Designing a minibinder against an archaeal GYD domain-containing protein

Target sequence: MLFVSQLRVMPGQLDEATRLFKRPRLPNNVMVHEFFALFGKPDAIVIFEAPDASTAADFVTQFSHVAETITSLALPIEELKWTSPA

Starting binder: SEILREVREIARRYRDDEEAYRRILEFLRERFGREPVFSVEVEGEADVRKYEPLTPNIWVRIVVKNGVEYVAVLLREGSRVSLSVYRRRLQ

Computed backbone of the complex, before any changes:
């Protein structure tokens, strides 16, 4: 499964957040595809694969003391189907 | 733990697991005073090896580390899995 997490660094946490974003812990079967720092909001985006929601949670919650996170299940755009009648 | 007892009680009050799940999340939101730090809905199987069952379709995991409490609640609806994690600093 592919996930995208938006990370907004909490006030006063920039130094710790920076260290953690550069060297996150990876649970088994998690693959980080991209990890971008942004010039704007959110402060960072991580694109990763995990086998299930529990593993995705384990990965993302490591950031929860330095950043607010919003995580979404993602689909590569080429896999998007035009319509589903129901 | 106190949270485990309370979420178990909520899970027993409702026959509908979807309703029980919503009530558990409402309780956690109020008790923790904030939104979840992780929330997703996915298609697939659930890895519940580290979770405790509350109903046939609801699991909970509670971890306390360094004065911080995490409560993860998982609902399975056929092939769909919902997971929310709440975090608070303990006194």
């Amino acid at each position: 499964m592919l996930f995208v997490s938006q990370l907004r660094v909490m006030p006063g946490q920039l130094d710790e957040a920076t260290r953690l974003f550069k060297r996150p812990r990876l649970p088994n079967n998690v693959m980080v595809h991209e990890f971008f720092a942004l010039f704007g909001k959110p402060d960072a985006i991580v694109i990763f694969e995990a086998p299930d929601a529990s593993t995705a949670a384990d990965f993302v919650t490591q950031f929860s003391h330095v950043a607010e996170t919003i995580t979404s299940l993602a689909l590569p755009i080429e896999e998007l189907k035009w319509t589903s009648p129901a | 733990s106190e949270i485990l007892r309370e979420v178990r009680e909520i899970a027993r009050r409702y026959r509908d697991d979807e309703e029980a799940y919503r009530r558990i999340l409402e309780f956690l939101r109020e008790r923790f005073g904030r939104e979840p730090v992780f929330s997703v809905e996915v298609e697939g199987e659930a890895d519940v090896r580290k979770y405790e069952p509350l109903t046939p379709n609801i699991w909970v995991r509670i971890v306390v580390k360094n004065g911080v409490e995490y409560v993860a609640v998982l609902l399975r609806e056929g092939s769909r899995v919902s997971l929310s994690v709440y975090r608070r600093r303990l006194q």

All structures here are models, and whether a substitution strengthens or weakens binding is decided by computation, not measurement.

1. With F38M+L74F, the binder is predicted to fall far short of the starting design. In the starting model, binder Phe38, on strand 1, rests against target Ala56, Ala57, Val60 and Thr71, while Leu74 on strand 4 only grazes target Ser54. The mutant has no reliable docked structure. Losing a broad, rigid ring on that largely nonpolar patch is a plausible cause, but the two substitutions cannot be separated.

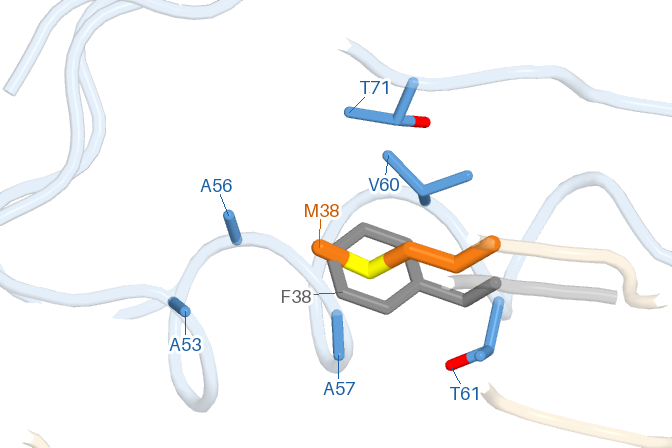
F38M near target Ala56, Ala57, Val60 and Thr71, with the old side chain gray, the new one orange and target residues blue. Only one of the repeated predictions is pictured each time, with dashes for its possible hydrogen bonds; only those that persist from model to model count as bonds in the text.

2. The substitutions F38R+D47Q are predicted to destabilize binding severely. Binder loop residue Asp47 lies near the like-charged target Asp52 and makes a backbone hydrogen bond with target Ser54. Glutamine could ease that repulsion, but arginine brings a charge to the patch Phe38 covered, which may cost more. No dependable complex emerges to test this reading.

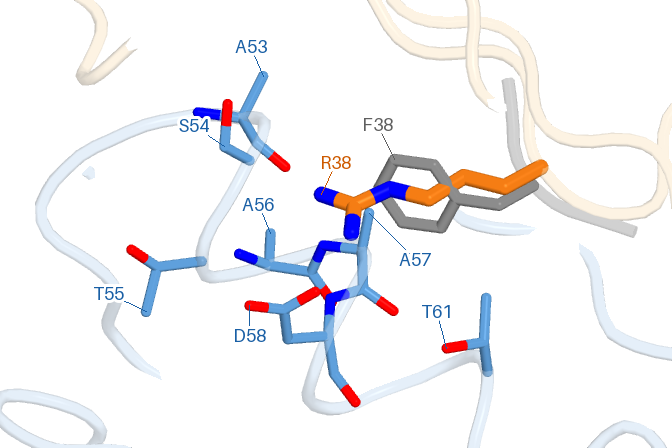
F38R, laid onto the earlier design's pose, near target Ala53, Ala56, Ala57 and Asp58.

3. If the binder carries V37L+E41Q, it is expected to bind less strongly. On strand 1, Val37 touches target Ser64 and forms a backbone hydrogen bond with target Thr69, while Glu41 hardly reaches target Leu73. Leucine generally favors strands less than valine does, but with this mutant's placement uncertain, the cause remains open.

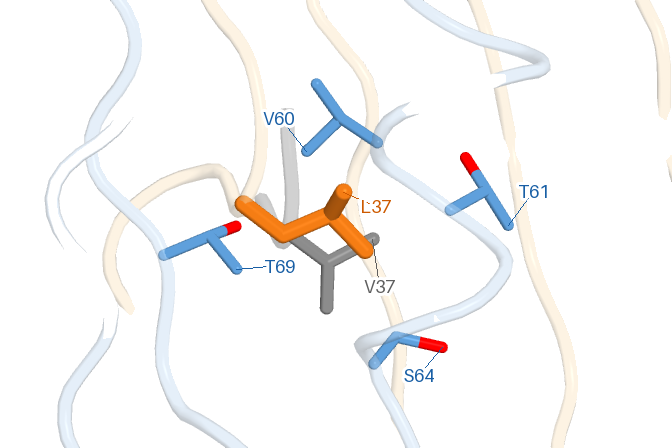
V37L beside target Val60, Thr61, Ser64 and Thr69.

4. The predicted effect of V37I on affinity is detrimental. Isoleucine keeps valine's strand-friendly branching and adds just one carbon beside target Ser64, yet the binder no longer docks convincingly. The contacts offer no explanation, and the starting design remains the current lead.

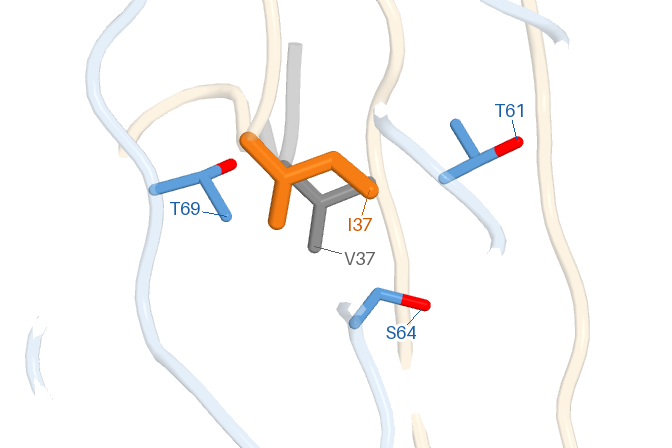
V37I beside target Thr61, Ser64 and Thr69.

5. When introduced together, V37I+R89F greatly improve predicted binding. Binder Arg89, on strand 5, had no persistent partner, whereas Phe89 lies against target Met10 and His65, both good partners for an aromatic ring. Ile37 keeps the backbone bond to target Thr69. Binder Asn66 and Val68 also meet His65, and Lys50 forms a salt bridge with target Asp58, although a few other contacts lapse. Since V37I alone was unfavorable, Phe89 probably drives the gain, by itself or together with Ile37. Both are carried forward in the current lead.

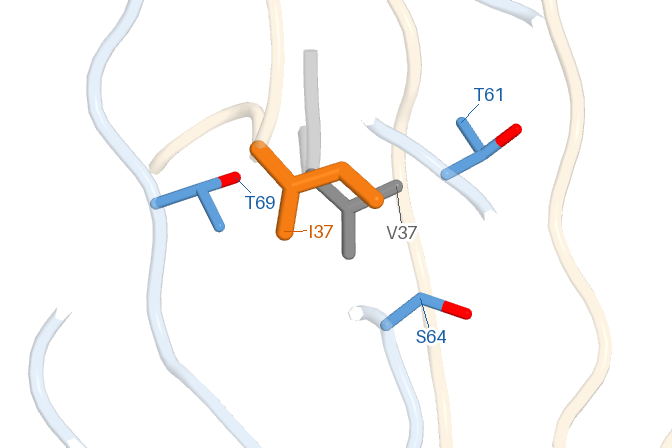
V37I in the double mutant, with target Thr61, Ser64 and Thr69.

6. With F38I+R87Q, the binder is expected to underperform the current lead by a wide margin. Ile38 retains target Ala57 and Thr71 but misses Ala56 and Val60. On strand 5, Arg87 hydrogen-bonded to the backbone of target Ser64 and Ala67 and formed a salt bridge with Glu68. The shorter, neutral Gln87 manages only a bond to Ser64. Either loss could matter.

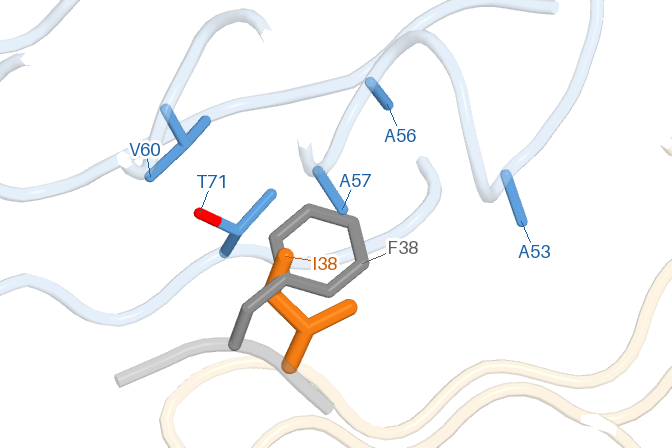
F38I among target Ala53, Ala56, Ala57, Val60 and Thr71.

7. For N66I, the computed verdict is strongly destabilizing for binding. Binder Asn66 sits in a loop against target His65, and the isoleucine mutant cannot be placed reliably. Asparagine tolerates turn geometries that branched side chains resist, so loop shape may matter here as well as contact.

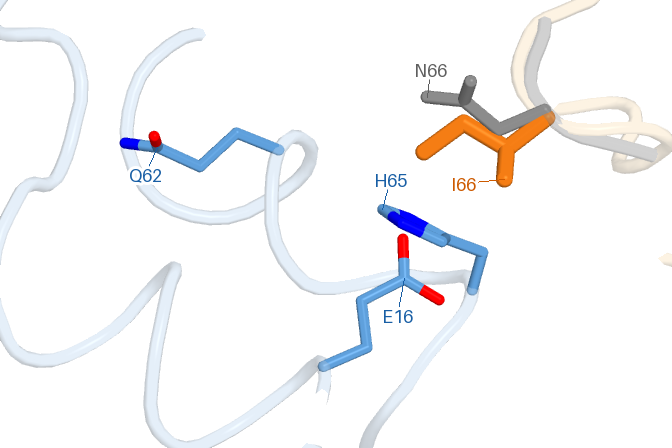
N66I, laid onto the earlier design's pose, near target Glu16, Gln62 and His65.

8. Given E45M, the binder is predicted to hold the target less strongly. This binder loop position only brushes target Asp52, whether it is glutamate or methionine. Removing a negative charge near an aspartate might seem helpful, and the contacts do not account for the decline.

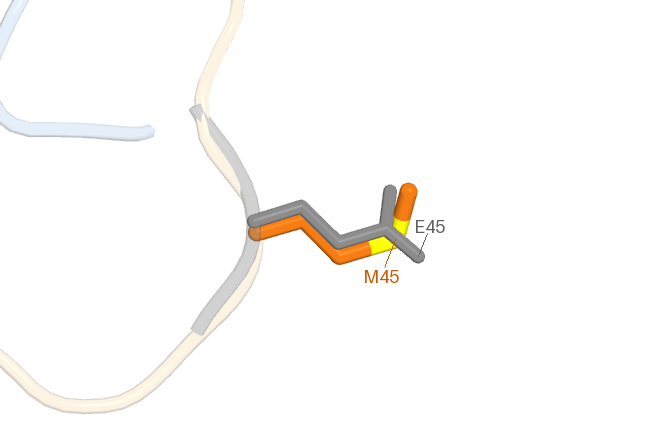
E45M, with no target residue close enough to be drawn.

9. The modelled effect of E43K+R87M on affinity is highly detrimental. Binder position 43, on strand 1, scarcely touches target Met1 before or after. Met87 still leans on target Ser64 but loses arginine's hydrogen bonds and its salt bridge to Glu68. Binder Tyr70 also switches its hydrogen bond from target Thr61 to Ser64. The lost polar contacts at 87 are the likelier cause, though that substitution is not isolated.

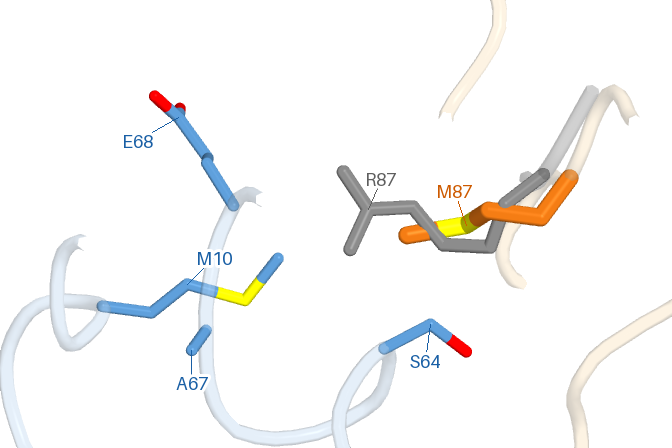
R87M near target Met10, Ser64, Ala67 and Glu68.

10. Introducing E45M+N66G sharply impairs predicted binding. Met45 again barely reaches target Asp52. Gly66, lacking a side chain, gives up the contact with target His65, and binder Tyr70 loses its bond to target Thr61. The drop exceeds that of E45M alone, suggesting that Asn66 contributes something neither glycine nor isoleucine supplies.

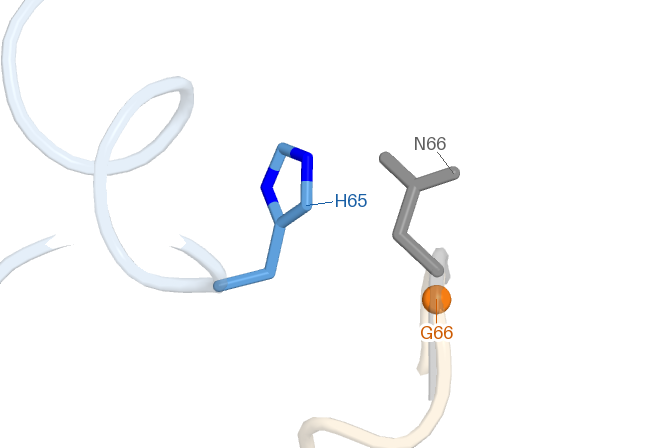
N66G beside target His65.

11. With L83W, the binder is predicted to trail the current lead badly. Binder Leu83, on strand 5, fits against the small helical residues Ala53 and Ser54 of the target. Tryptophan is probably too bulky for such a close approach, although no trustworthy complex is available to show a clash.

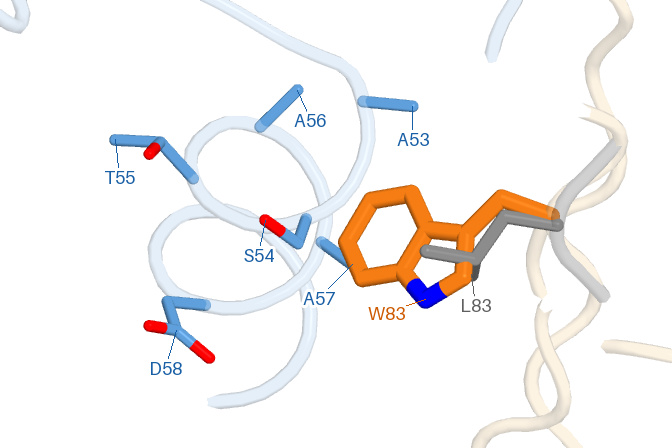
L83W, laid onto the earlier design's pose, near target Ala53, Ser54 and Ala57.

12. The substitution Y70H is computed to stabilize binding. On strand 4, Tyr70 touched and hydrogen-bonded to target Thr61. His70 contacts both Thr61 and Ser64 and bonds to Ser64, while binder Val40 regains a contact with target Thr71. A smaller polar ring seems to suit these two hydroxyl-bearing helix residues. His70 joins the current lead.

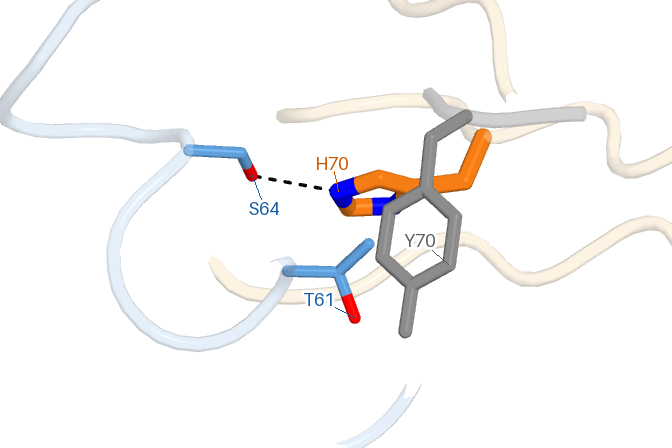
Y70H against target Thr61 and Ser64.

13. If the binder receives V42Q+T55S, it is expected to bind more strongly. Val42, on strand 1, nestled against target Met1, Phe3 and Leu73. Gln42 keeps only Met1 of these, but its amide reaches the backbone of target Ala53 with a hydrogen bond. Binder Phe38 and Val40 now touch Ala53 too, and Ala46 meets target Asp52. Position 55, on strand 2, has no lasting target contact either way, so Gln42 is the more plausible contributor. Both substitutions enter the current lead.

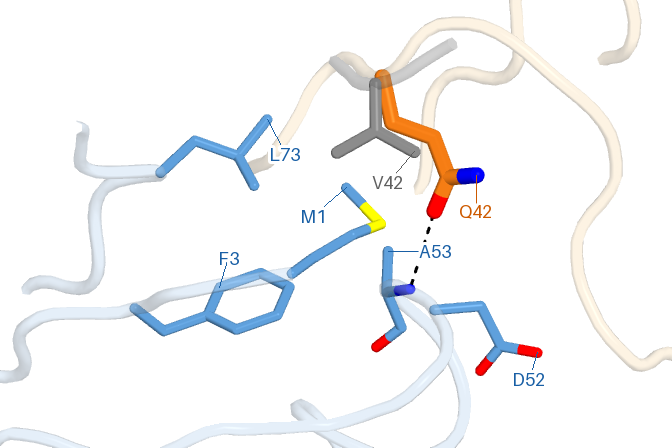
V42Q among target Met1, Phe3, Ala53 and Leu73.

14. The expected effect of L25A+Q42V on affinity is unfavorable. Valine recovers its old nonpolar contacts but loses the bond to target Ala53, and binder Phe38 and Val40 lose Ala53 as well. This reversal supports a role for Gln42 in seating strand 1. However, binder position 25, in helix 2 and off the interface, could also contribute through the fold.

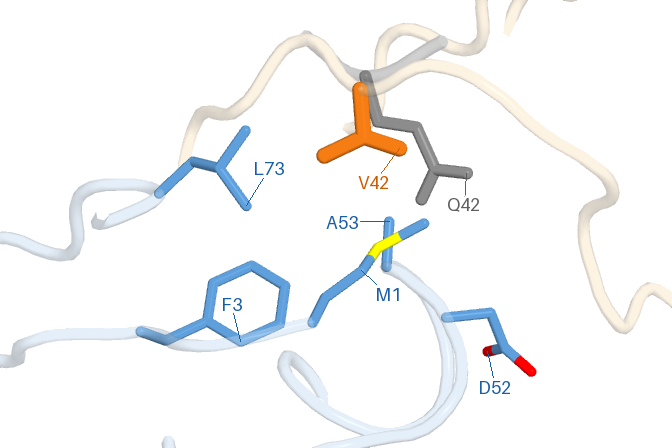
Q42V among target Met1, Phe3, Ala53 and Leu73.

15. On its own, F38Q impairs predicted binding. Gln38 hydrogen-bonds to the backbone of target Ala53 and still touches Ala57 and Thr71, but leaves Ala56 and Val60. Binder Ile37 loses target Thr61 and trades its backbone bond from Thr69 to Thr71. This single substitution suggests that a new hydrogen bond cannot repay the loss of the ring's broad coverage, consistent with the other mutants at 38.

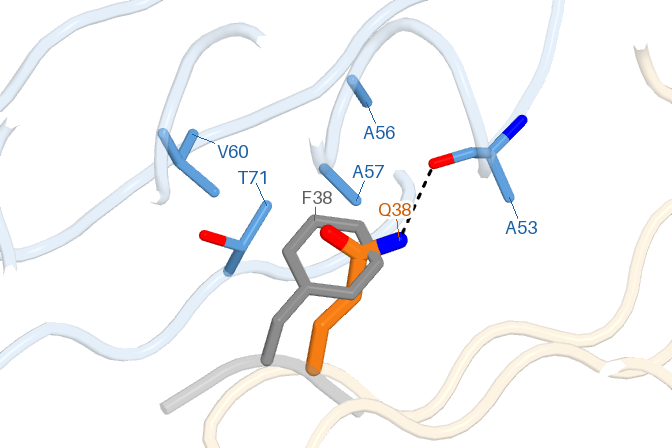
F38Q among target Ala53, Ala56, Ala57, Val60 and Thr71.

16. With E45I+R87H, the binder is expected to lag behind the current lead. Position 45 stays marginal to target Asp52. His87 only skims target Ser64, losing arginine's backbone bond there and its salt bridge to Glu68, and Ile37 loses target Thr61 and Thr69. Histidine presumably lacks the reach and charge needed, though E45I may share the blame.

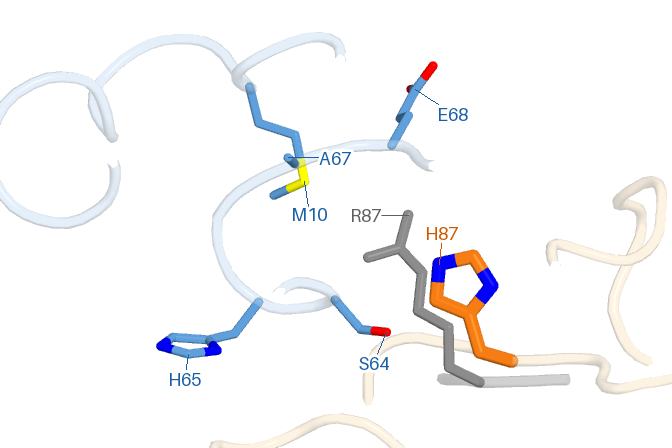
R87H near target Ser64, Ala67 and Glu68.

17. For A46P+F89P, the prediction is a large destabilization of binding. Binder Ala46 touched target Asp52 from a loop, and Phe89 covered target Met10 and His65. The mutant has no credible bound arrangement. Proline restricts the backbone at both sites, and at 89 it also removes the ring and may disrupt the strand.

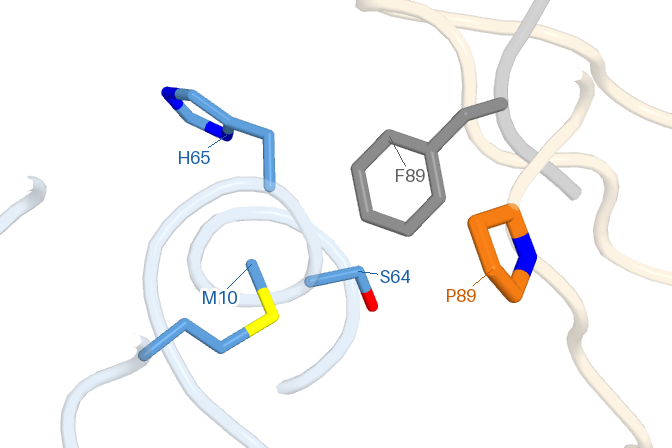
F89P near target Met10, Ser64 and His65.

18. If the binder carries V68T, it is predicted to bind less strongly. On strand 4, Thr68 touches target His65 just as the similarly shaped valine did. Binder Arg34 gains a salt bridge to target Glu68, while Ile37 loses target Thr61. These shifts do not clearly explain the result, but replacing a methyl with a hydroxyl may bury a polar group without a partner.

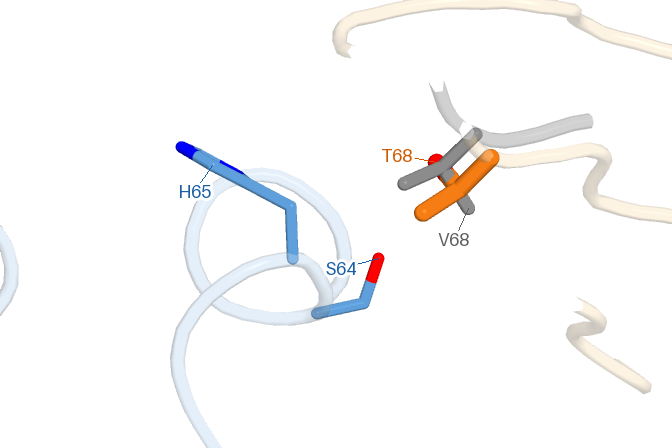
V68T beside target Ser64 and His65.

The best design overall is mutant 13, carrying V37I+V42Q+T55S+Y70H+R89F. Its interface is modelled with confidence, and it is predicted to bind far better than the starting design.

Final binder: SEILREVREIARRYRDDEEAYRRILEFLRERFGREPIFSVEQEGEADVRKYEPLSPNIWVRIVVKNGVEHVAVLLREGSRVSLSVYRRFLQ

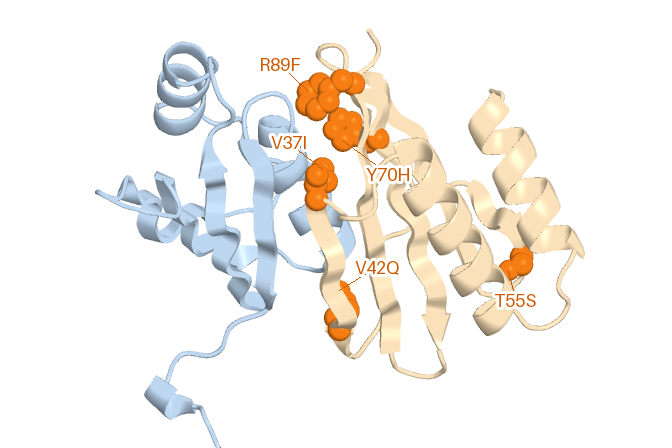
The final complex, with the target pale blue, the binder pale orange and side chains that differ from the start as orange spheres.

The predictions favor a binder that lays its strands across the target helix running from Ala53 to Ser64, with nonpolar anchors at two sites. Phe38 covers target Ala53, Ala56, Ala57, Val60 and Thr71, with the moderately sized Leu83 nearby on Ala53 and Ser54. Phe89 covers target Met10 and His65, supported by nonpolar Val68 and the loop residue Asn66.

Around these anchors, the models favor polar side chains of suitable reach: Gln42 to the backbone of target Ala53, compact His70 to Ser64, and long, positive Arg87 to the Ser64 backbone and Glu68. Binder Lys50 and Arg61 pair with target Asp58, and Ile37 keeps a backbone bond to target Thr69. The evidence for positions 42, 87 and 89 comes only from paired substitutions.

The predictions argue against giving up either phenylalanine, tryptophan at 83, a shorter or neutral residue at 87, isoleucine or glycine at 66, threonine at 68, and nonpolar replacements for Glu45.